# A nanobody against a fungal ribosomal protein/NADH dehydrogenase domain

The surface this nanobody covers is one side of a helix and a neighboring strand, where hydrophobic side chains lie among polar and charged ones. It belongs to a fungal ribosomal protein/NADH dehydrogenase domain-containing protein, possibly represented here by a single domain. All structures and binding outcomes below are computed, and none comes from an experiment.

Target sequence: MASALRKALPAAVREIRILACQTSEQSAGARNFIQKAYLDVKKANPDLPIMFREAQGTPARAFVRLERGVERQVSLSGAADSAEVEKRIASILPS

Starting nanobody: QVQLQESGGGLVQPGGSLRLSCAASGTLASILVLGWYRQAPGKERELVASIISEGKTLYAESVEGRFTISRDNVKNTLYLQMNSLKPEDTAMYYCRDDMDGSWGQGTQVTVSS

Computed backbone of the complex, before any changes:
């Protein structure tokens, strides 16, 4: 099943940022996303910046920046794997 | 802060080969996604190849089968092996830490007949 992110995303999506803890279990899904999905998302969206920042102790979270400075966010804390992370990020994309 | 510096560029005939190197000042293994990009005169910078820490790779369609990205965590170096070079591959080549957006200074590759 192709994920909601491993395809051309709406043009309004200008940036995706992910913050996560380097080691915690609550961030394991976010780290798994980079290993499992990042390249496929990048292949489908080569001009879309996707950033991943690690800081010890930070709760996992994704931010999606849209046109005109609009930003949405969703918690990734407790997501078990990349599939759950991809679903949560997709839930905040424009339709 | 990991700092990146490219080398290995040069002038080569069509069909030739070059190996580009990207030396890291910090620990290369800690960088989740590394990439090579290129920019030809008058064009936008484009992705050439990416590699993630577990070893999976992605190549631009225009270079697939001819270019190989690899990393050597012992030597702390990212490589781009370029075979069967074409005039269209002429560009400034950059390595990049895709996670924090850091760029190197670039190394020029010129393929001329």
């Amino acid at each position: 099943m192709a994920s909601a992110l491993r395809k051309a995303l709406p043009a309004a999506v200008r940036e995706i940022r992910i913050l996560a803890c380097q080691t915690s279990e609550q961030s394991a899904g976010a780290r798994n996303f980079i290993q499992k999905a990042y390249l496929d998302v990048k292949k489908a969206n080569p001009d879309l910046p996707i950033m991943f920042r690690e800081a010890q102790g930070t709760p996992a979270r994704a931010f999606v920046r849209l046109e005109r400075g609009v930003e949405r966010q969703v918690s990734l804390s407790g997501a078990a794997d990349s599939a759950e992370v991809e679903k949560r990020i997709a839930s905040i994309l424009p339709s | 802060q990991v700092q990146l510096q490219e080398s290995g560029g040069g002038l080569v005939q069509p069909g030739g080969s070059l190996r580009l190197s990207c030396a890291a000042s910090g620990t290369l293994a800690s960088i989740l996604v590394l990439g090579w990009y290129r920019q030809a005169p008058g064009k936008e910078r484009e992705l050439v190849a990416s590699i993630i820490s577990e070893g999976k790779t992605l190549y631009a369609e225009s270079v697939e089968g001819r270019f190989t990205i690899s990393r050597d965590n012992v030597k702390n170096t990212l490589y781009l092996q370029m075979n069967s070079l074409k005039p269209e591959d002429t560009a400034m080549y950059y390595c990049r830490d895709d996670m924090d957006g850091s760029w190197g200074q670039g190394t020029q590759v010129t393929v001329s007949s």

Residues are numbered sequentially along each chain, without an antibody numbering scheme. Every edit is in the binder, and each variant is built from and compared with the best design so far.

## CDR2 and the target helix

The first edit, E54L, replaces a CDR2 glutamate that rests against the target's Gln35. Predicted affinity is higher, and the edit is carried forward. Leu54 touches the same glutamine, so the gain may come from covering it without partly burying a charge.

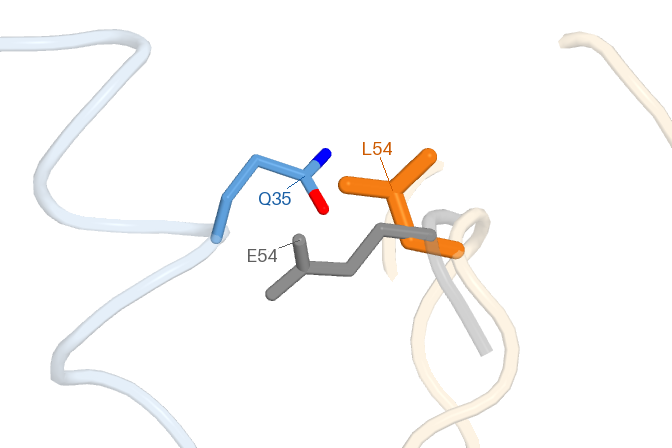
E54L beside the target's Gln35, with the old side chain in gray, the new one in orange and the target in blue. The close-ups each come from a single predicted structure, whose polar contacts are dashed; only those that persist from model to model count as bonds in the text.

I52T shortens a CDR2 side chain that contacts the target's Gln35 and Leu39. Predicted affinity is essentially unchanged, so Ile52 stays. Threonine keeps only the Leu39 contact, while the binder's Lys56 gains bonds to the target's Asp40 and Lys36 backbone, perhaps offsetting the loss.

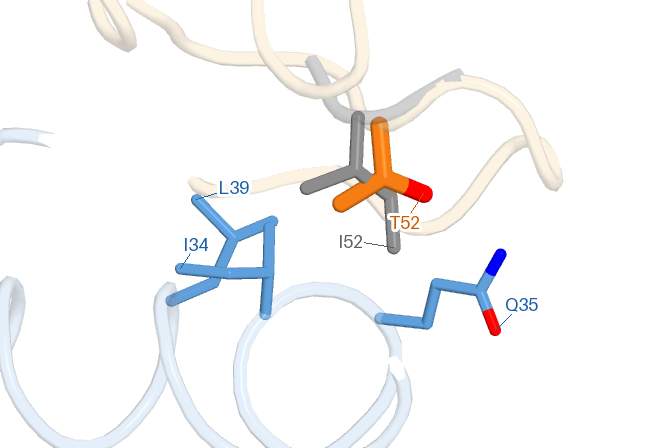
I52T with target residues Ile34, Gln35 and Leu39.

## The target strand and the loops around it

The next variant pairs A29M, at a CDR1 position with no steady contact, with M99I in CDR3. Met99 lies against the target's Ile34, Tyr38 and Phe52, and its backbone hydrogen-bonds to that of Phe52. The calculation disfavors the pair, and it is dropped. No reliable pose emerges, and this variant alone cannot say which edit is responsible.

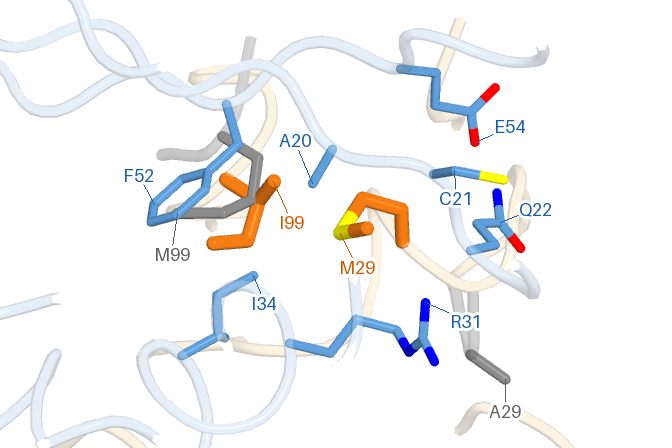
M99I and A29M with target residues including Gln22, Ile34, Phe52 and Glu54.

K56R changes a CDR2 lysine lying against the target's Leu39, and D100T changes a CDR3 aspartate that touches the target's Arg53 and bonds to it through the backbone. The modelled interface is about as good as before, and neither edit is kept. Arg56 adds a salt bridge to Asp40 and a hydrogen bond to the Lys36 backbone, whereas Thr100 only grazes the target's Met51 and Arg53. Gain and loss may cancel.

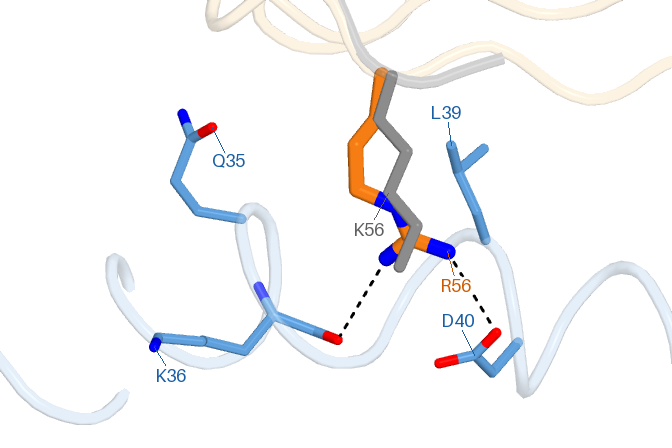
K56R with target residues Gln35, Lys36, Leu39 and Asp40.

M99I now comes alone, replacing the methionine that meets the target's Ile34, Tyr38 and Phe52. Predicted affinity is far lower, and Met99 stays. The complex has no dependable pose. Isoleucine is also hydrophobic, so shape is the likely issue: it branches near the backbone and lacks methionine's flexible reach.

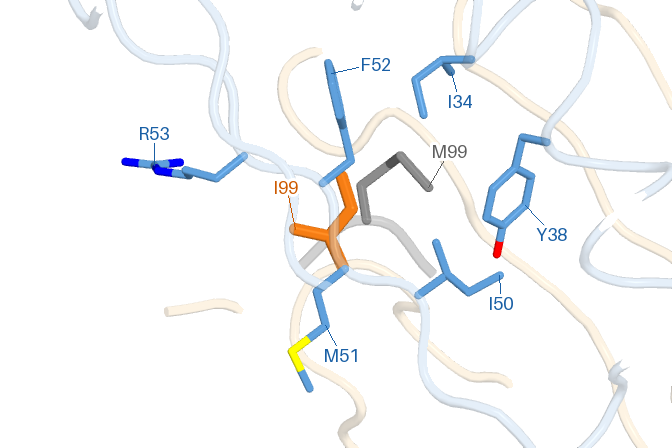
M99I with target residues including Ile34, Tyr38 and Phe52.

## CDR2 and neighboring CDR1

S53L removes a hydroxyl from a position hydrogen-bonded to the target's Gln35, while L58R replaces a leucine touching the target's Leu39, Lys42 and Lys43. Together they are computed to be strongly unfavorable and are discarded. The binder cannot be placed with confidence. A lost hydrogen bond or a positive charge beside the lysines could each account for this.

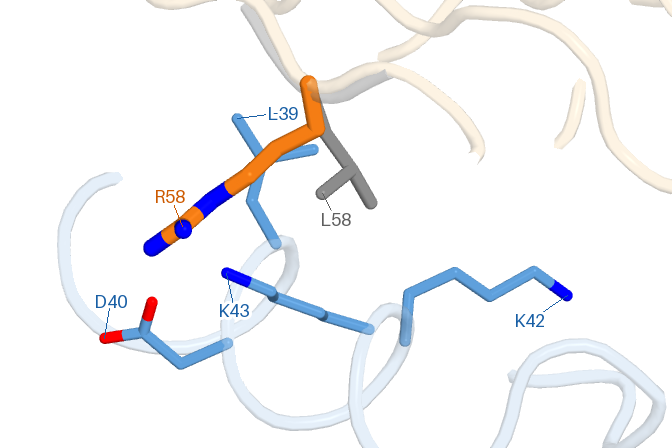
L58R, laid onto the earlier design's pose, with target residues Leu39, Asp40, Lys42 and Lys43.

L54F puts an aromatic ring where leucine meets the target's Gln35. The modelled interface deteriorates, so leucine remains. Phe54 still touches Gln35, and the contacts do not explain the decline.

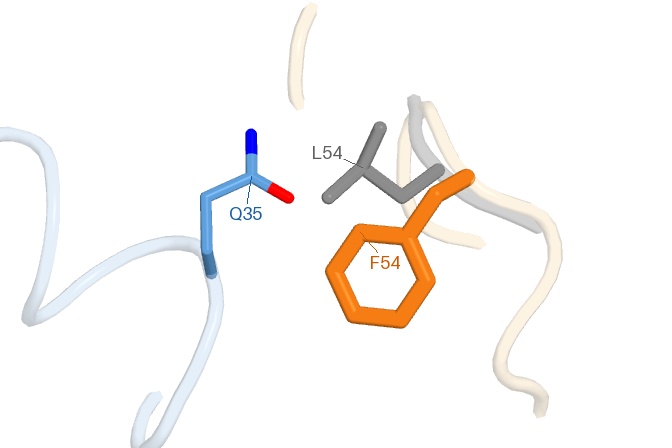
L54F beside the target's Gln35.

V33L lengthens a CDR1 valine set against the target's Tyr38, and T57L replaces a CDR2 threonine that brushes the target's Leu39. This variant is heavily disfavored by the calculation and is set aside. Its pose is uncertain. Crowding at Tyr38 is plausible, though the edit at 57 may contribute.

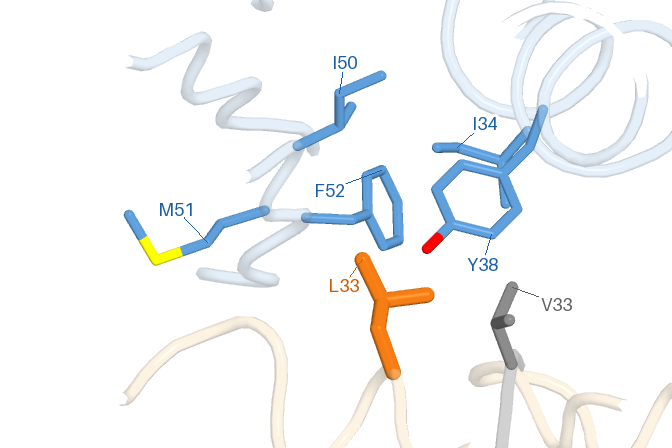
V33L with target residues including Ile34, Tyr38 and Phe52.

A29M and I52T now appear together. Ala29 has no steady partner, and Ile52 touches the target's Gln35 and Leu39. The modelled interface improves, and both edits enter the best design so far, joining E54L. Met29 reaches the target's Glu54, while Thr52 keeps isoleucine's partners and hydrogen-bonds to Gln35, although some contacts elsewhere are lost. Since I52T alone made little difference, the longer reach of Met29 probably helps, by itself or in concert with threonine.

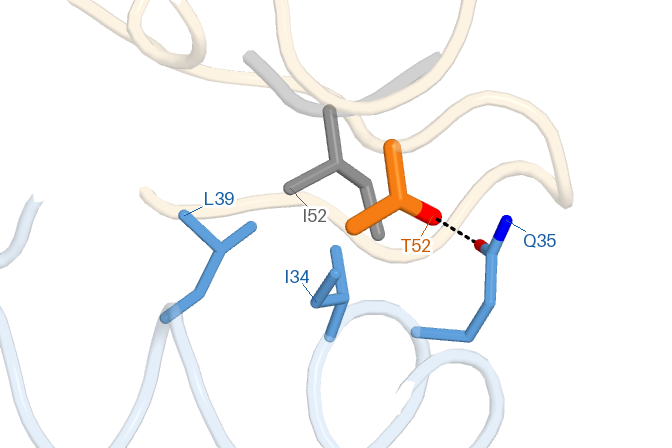
I52T with target residues Ile34, Gln35 and Leu39.

## Around the target's Ile34, Tyr38 and Leu39

K56R is next combined with D98F. Lys56 now bonds to the target's Asp40 and Lys36 backbone, and Asp98 in CDR3 hydrogen-bonds to the target's Tyr38 and forms a salt bridge with its Lys42. Predicted affinity falls sharply, and neither edit is retained. No trustworthy pose is found. Arg56 was tolerated in an earlier variant, so suspicion falls on Phe98, which cannot make aspartate's polar bonds.

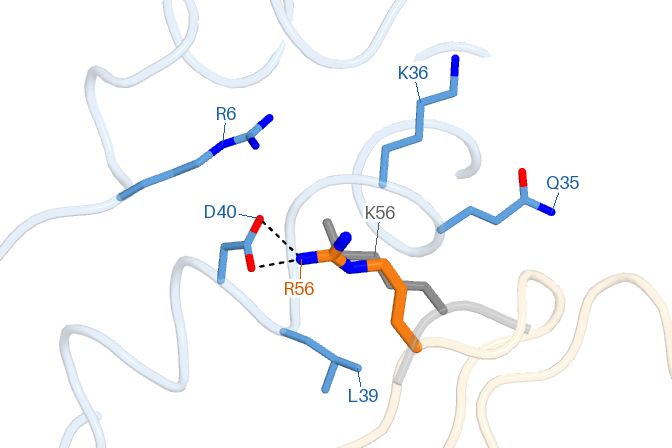
K56R with target residues including Lys36, Leu39 and Asp40.

V33F alone enlarges the valine resting on the target's Tyr38. The calculation strongly disfavors it, so Val33 stays. The binder finds no settled position, suggesting that the space beside Tyr38 is too tight for a ring. Limited room would also fit the variant containing V33L.

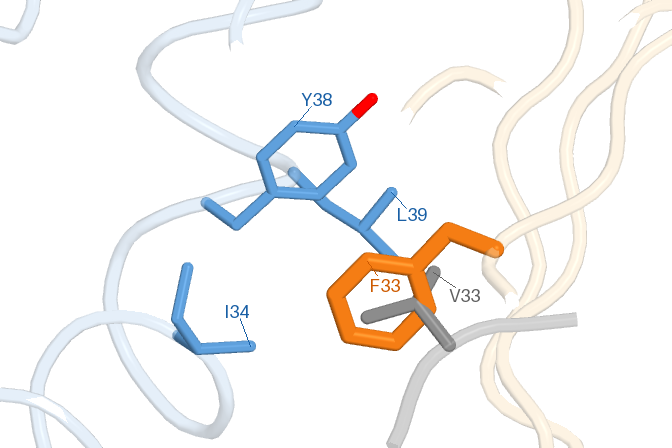
V33F with target residues Ile34, Tyr38 and Leu39.

L32F enlarges a CDR1 leucine touching the target's Ile34, and D98N neutralizes the aspartate bonded to the target's Tyr38 and Lys42. The modelled interface deteriorates badly, and the pair is left behind. The pose is unresolved. Asparagine can hydrogen-bond but cannot form a salt bridge, so charge may matter, though the bulk of Phe32 is another explanation.

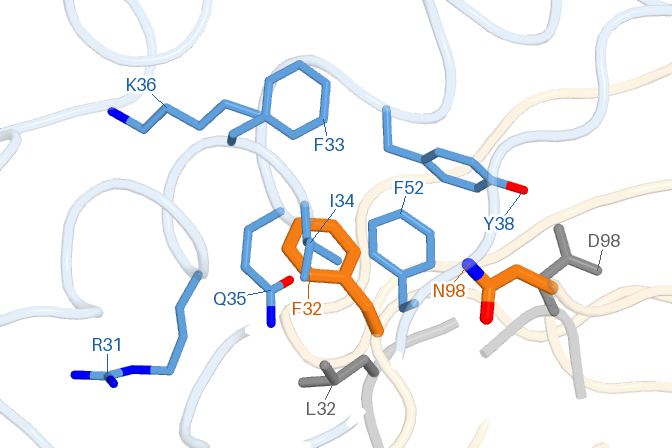
L32F and D98N, laid onto the earlier design's pose, with target residues including Ile34, Gln35, Tyr38 and Phe52.

I31F alters a CDR1 residue with no steady contact, while T52I reverts the threonine that bonds to the target's Gln35 and touches its Leu39. Predicted affinity is much lower, and the variant is dropped. It yields no credible pose. Earlier designs accommodated Ile52, which points toward Phe31 without isolating it.

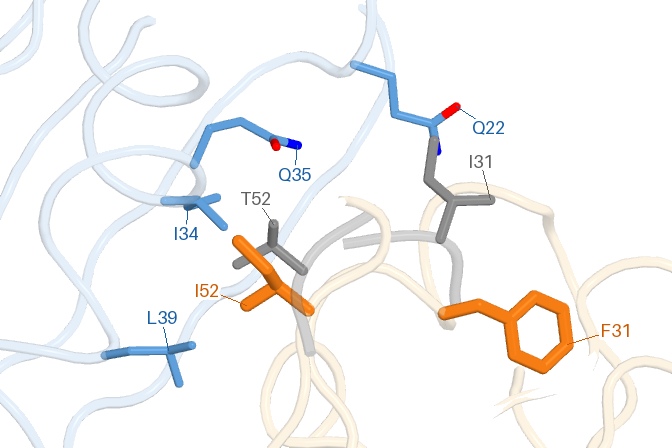
T52I and I31F with target residues Gln22, Ile34, Gln35 and Leu39.

In CDR2, I51L changes a residue that skims the target's Leu39, and L58D replaces the leucine against the target's Leu39 and Lys43. The combination is computed to be very unfavorable and is not kept. The binder's placement is unclear. Both charges tried at 58 occur in poor variants, hinting that hydrophobic contact matters there, although each came with another edit.

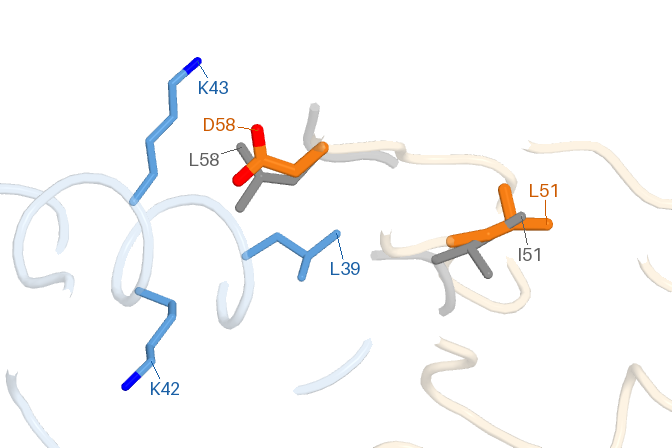
L58D and I51L with target residues Leu39, Lys42 and Lys43.

T52K and M99E both introduce charge. Thr52 sits by the target's Gln35 and Leu39, and Met99 by its Ile34 and Phe52. A large drop in predicted affinity follows, so both original residues stay. No convincing pose forms, plausibly because burying charges against hydrophobic side chains is costly.

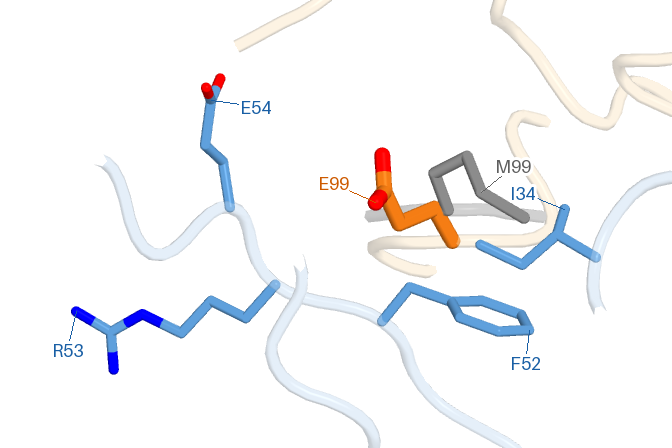
M99E, laid onto the earlier design's pose, with target residues Ile34, Phe52, Arg53 and Glu54.

## CDR1 and the rim of the site

L28F and I51Y place rings at positions that only brush the target, at Gln22 and Leu39 respectively. The modelled interface deteriorates, and the edits are discarded. Neither ring finds a steady partner. The binder's Ser30 and Ile31 gain contacts, but its Leu32 leaves the target's Ile34, its Ser50 leaves Leu39, and its framework Tyr37 loses a hydrogen bond to Lys42. The rings may shift the loops without adding anything themselves.

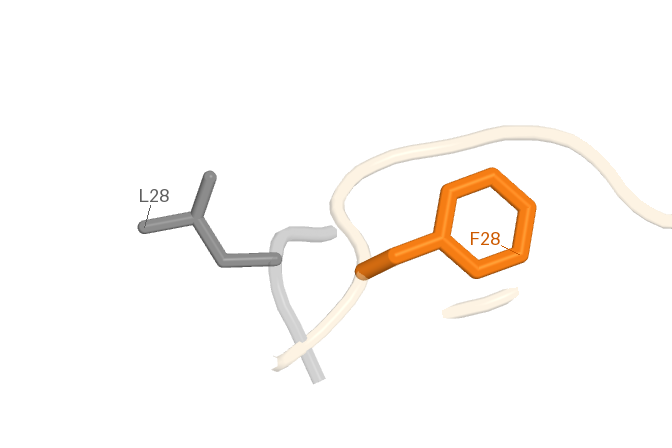
L28F, with the old binder laid onto the new pose and no target residue near enough to draw.

I31H changes a residue without a steady partner, and D98L removes the carboxylate bonded to the target's Tyr38 and Lys42. The calculation finds this far less favorable, so neither is adopted. Again the pose is unreliable. Every replacement of Asp98 accompanies a steep predicted loss, which suggests its charge matters, although none is tested alone.

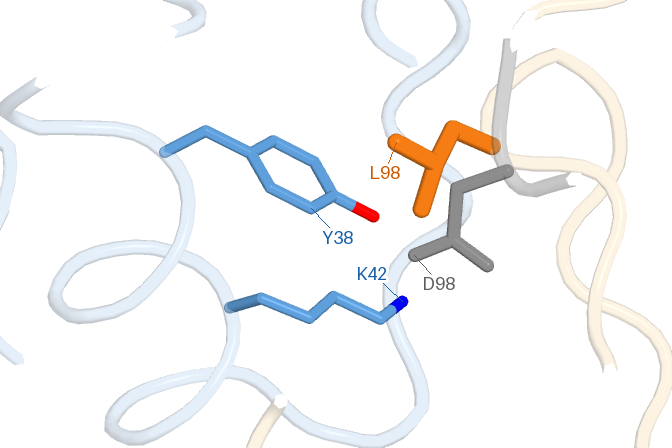
D98L with target residues Tyr38 and Lys42.

Within CDR1, T27I changes a threonine with no steady contact, and L32D replaces the leucine touching the target's Ile34. Predicted affinity is higher, and both edits are carried forward. Neither new residue steadily touches the target. Instead, the binder's Ile31 settles against Arg31 and Ile34, and its Ser30 hydrogen-bonds to Glu54, while Thr52 loses its bond to Gln35. The loop may be rearranging favorably, but the same gains appeared with L28F and I51Y, so they cannot fully explain the result.

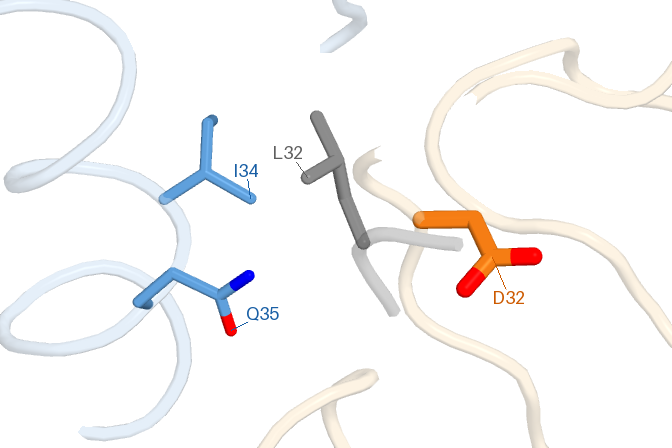
L32D with target residues Ile34 and Gln35.

S50F enlarges a CDR2 serine that lightly touches the target's Leu39 and Lys42, and D100E lengthens the aspartate salt-bridged to the target's Arg53. The pair is strongly disfavored by the calculation and is dropped. No pose can be trusted. Glutamate preserves the charge and Thr100 was tolerated earlier, so crowding by Phe50 seems the likelier cause.

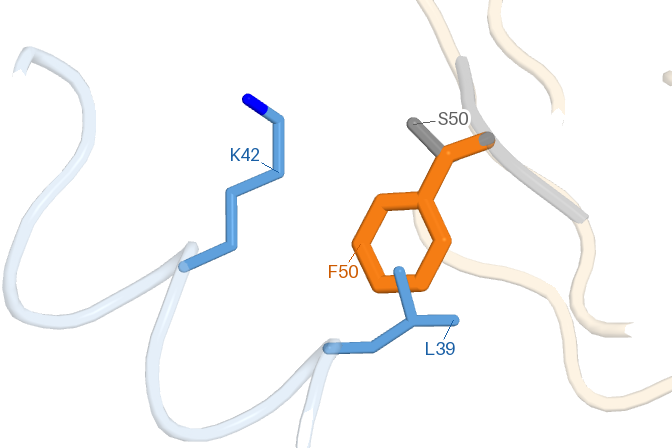
S50F, laid onto the earlier design's pose, with target residues Leu39 and Lys42.

## What this surface asks of a binder

The best design overall carries T27I, A29M, L32D, I52T and E54L. Its predicted binding is far better than that of the start, with moderate confidence in the modelled interface.

Final sequence: QVQLQESGGGLVQPGGSLRLSCAASGILMSIDVLGWYRQAPGKERELVASITSLGKTLYAESVEGRFTISRDNVKNTLYLQMNSLKPEDTAMYYCRDDMDGSWGQGTQVTVSS

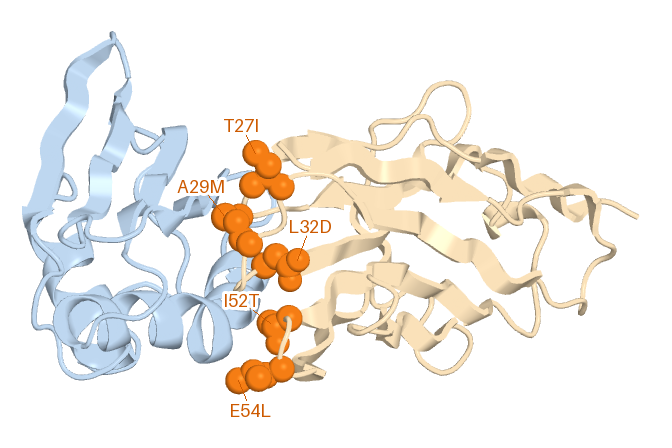
The whole final complex, with the target in pale blue, the binder in pale orange and the side chains that differ from the start as orange spheres.

The predictions favor a closely fitted hydrophobic center. The clearest requirements are a flexible methionine at binder position 99, against the target's Ile34, Tyr38 and Phe52, and a compact valine at 33, against Tyr38. Along the helix, they favor leucine at 54 beside the target's Gln35, while Leu58 and either threonine or isoleucine at 52 cover its Leu39. In CDR1, Met29 and Ile31 extend the modelled contact to the target's Glu54 and Arg31.

Polar pairs surround this center. The binder's Asp98 meets the target's Tyr38 and Lys42 and appears worth preserving. Ser53 bonds to the target's Gln35, and the more tolerant Lys56 and Asp100 pair with its Asp40 and Arg53.

The predictions argue against isoleucine at 99 and phenylalanine at 33 or 54. With less certainty, because those edits came in pairs, they also disfavor charge at 52, 58 or 99, loss of the acid at 98, and bulky rings at 31 or 50.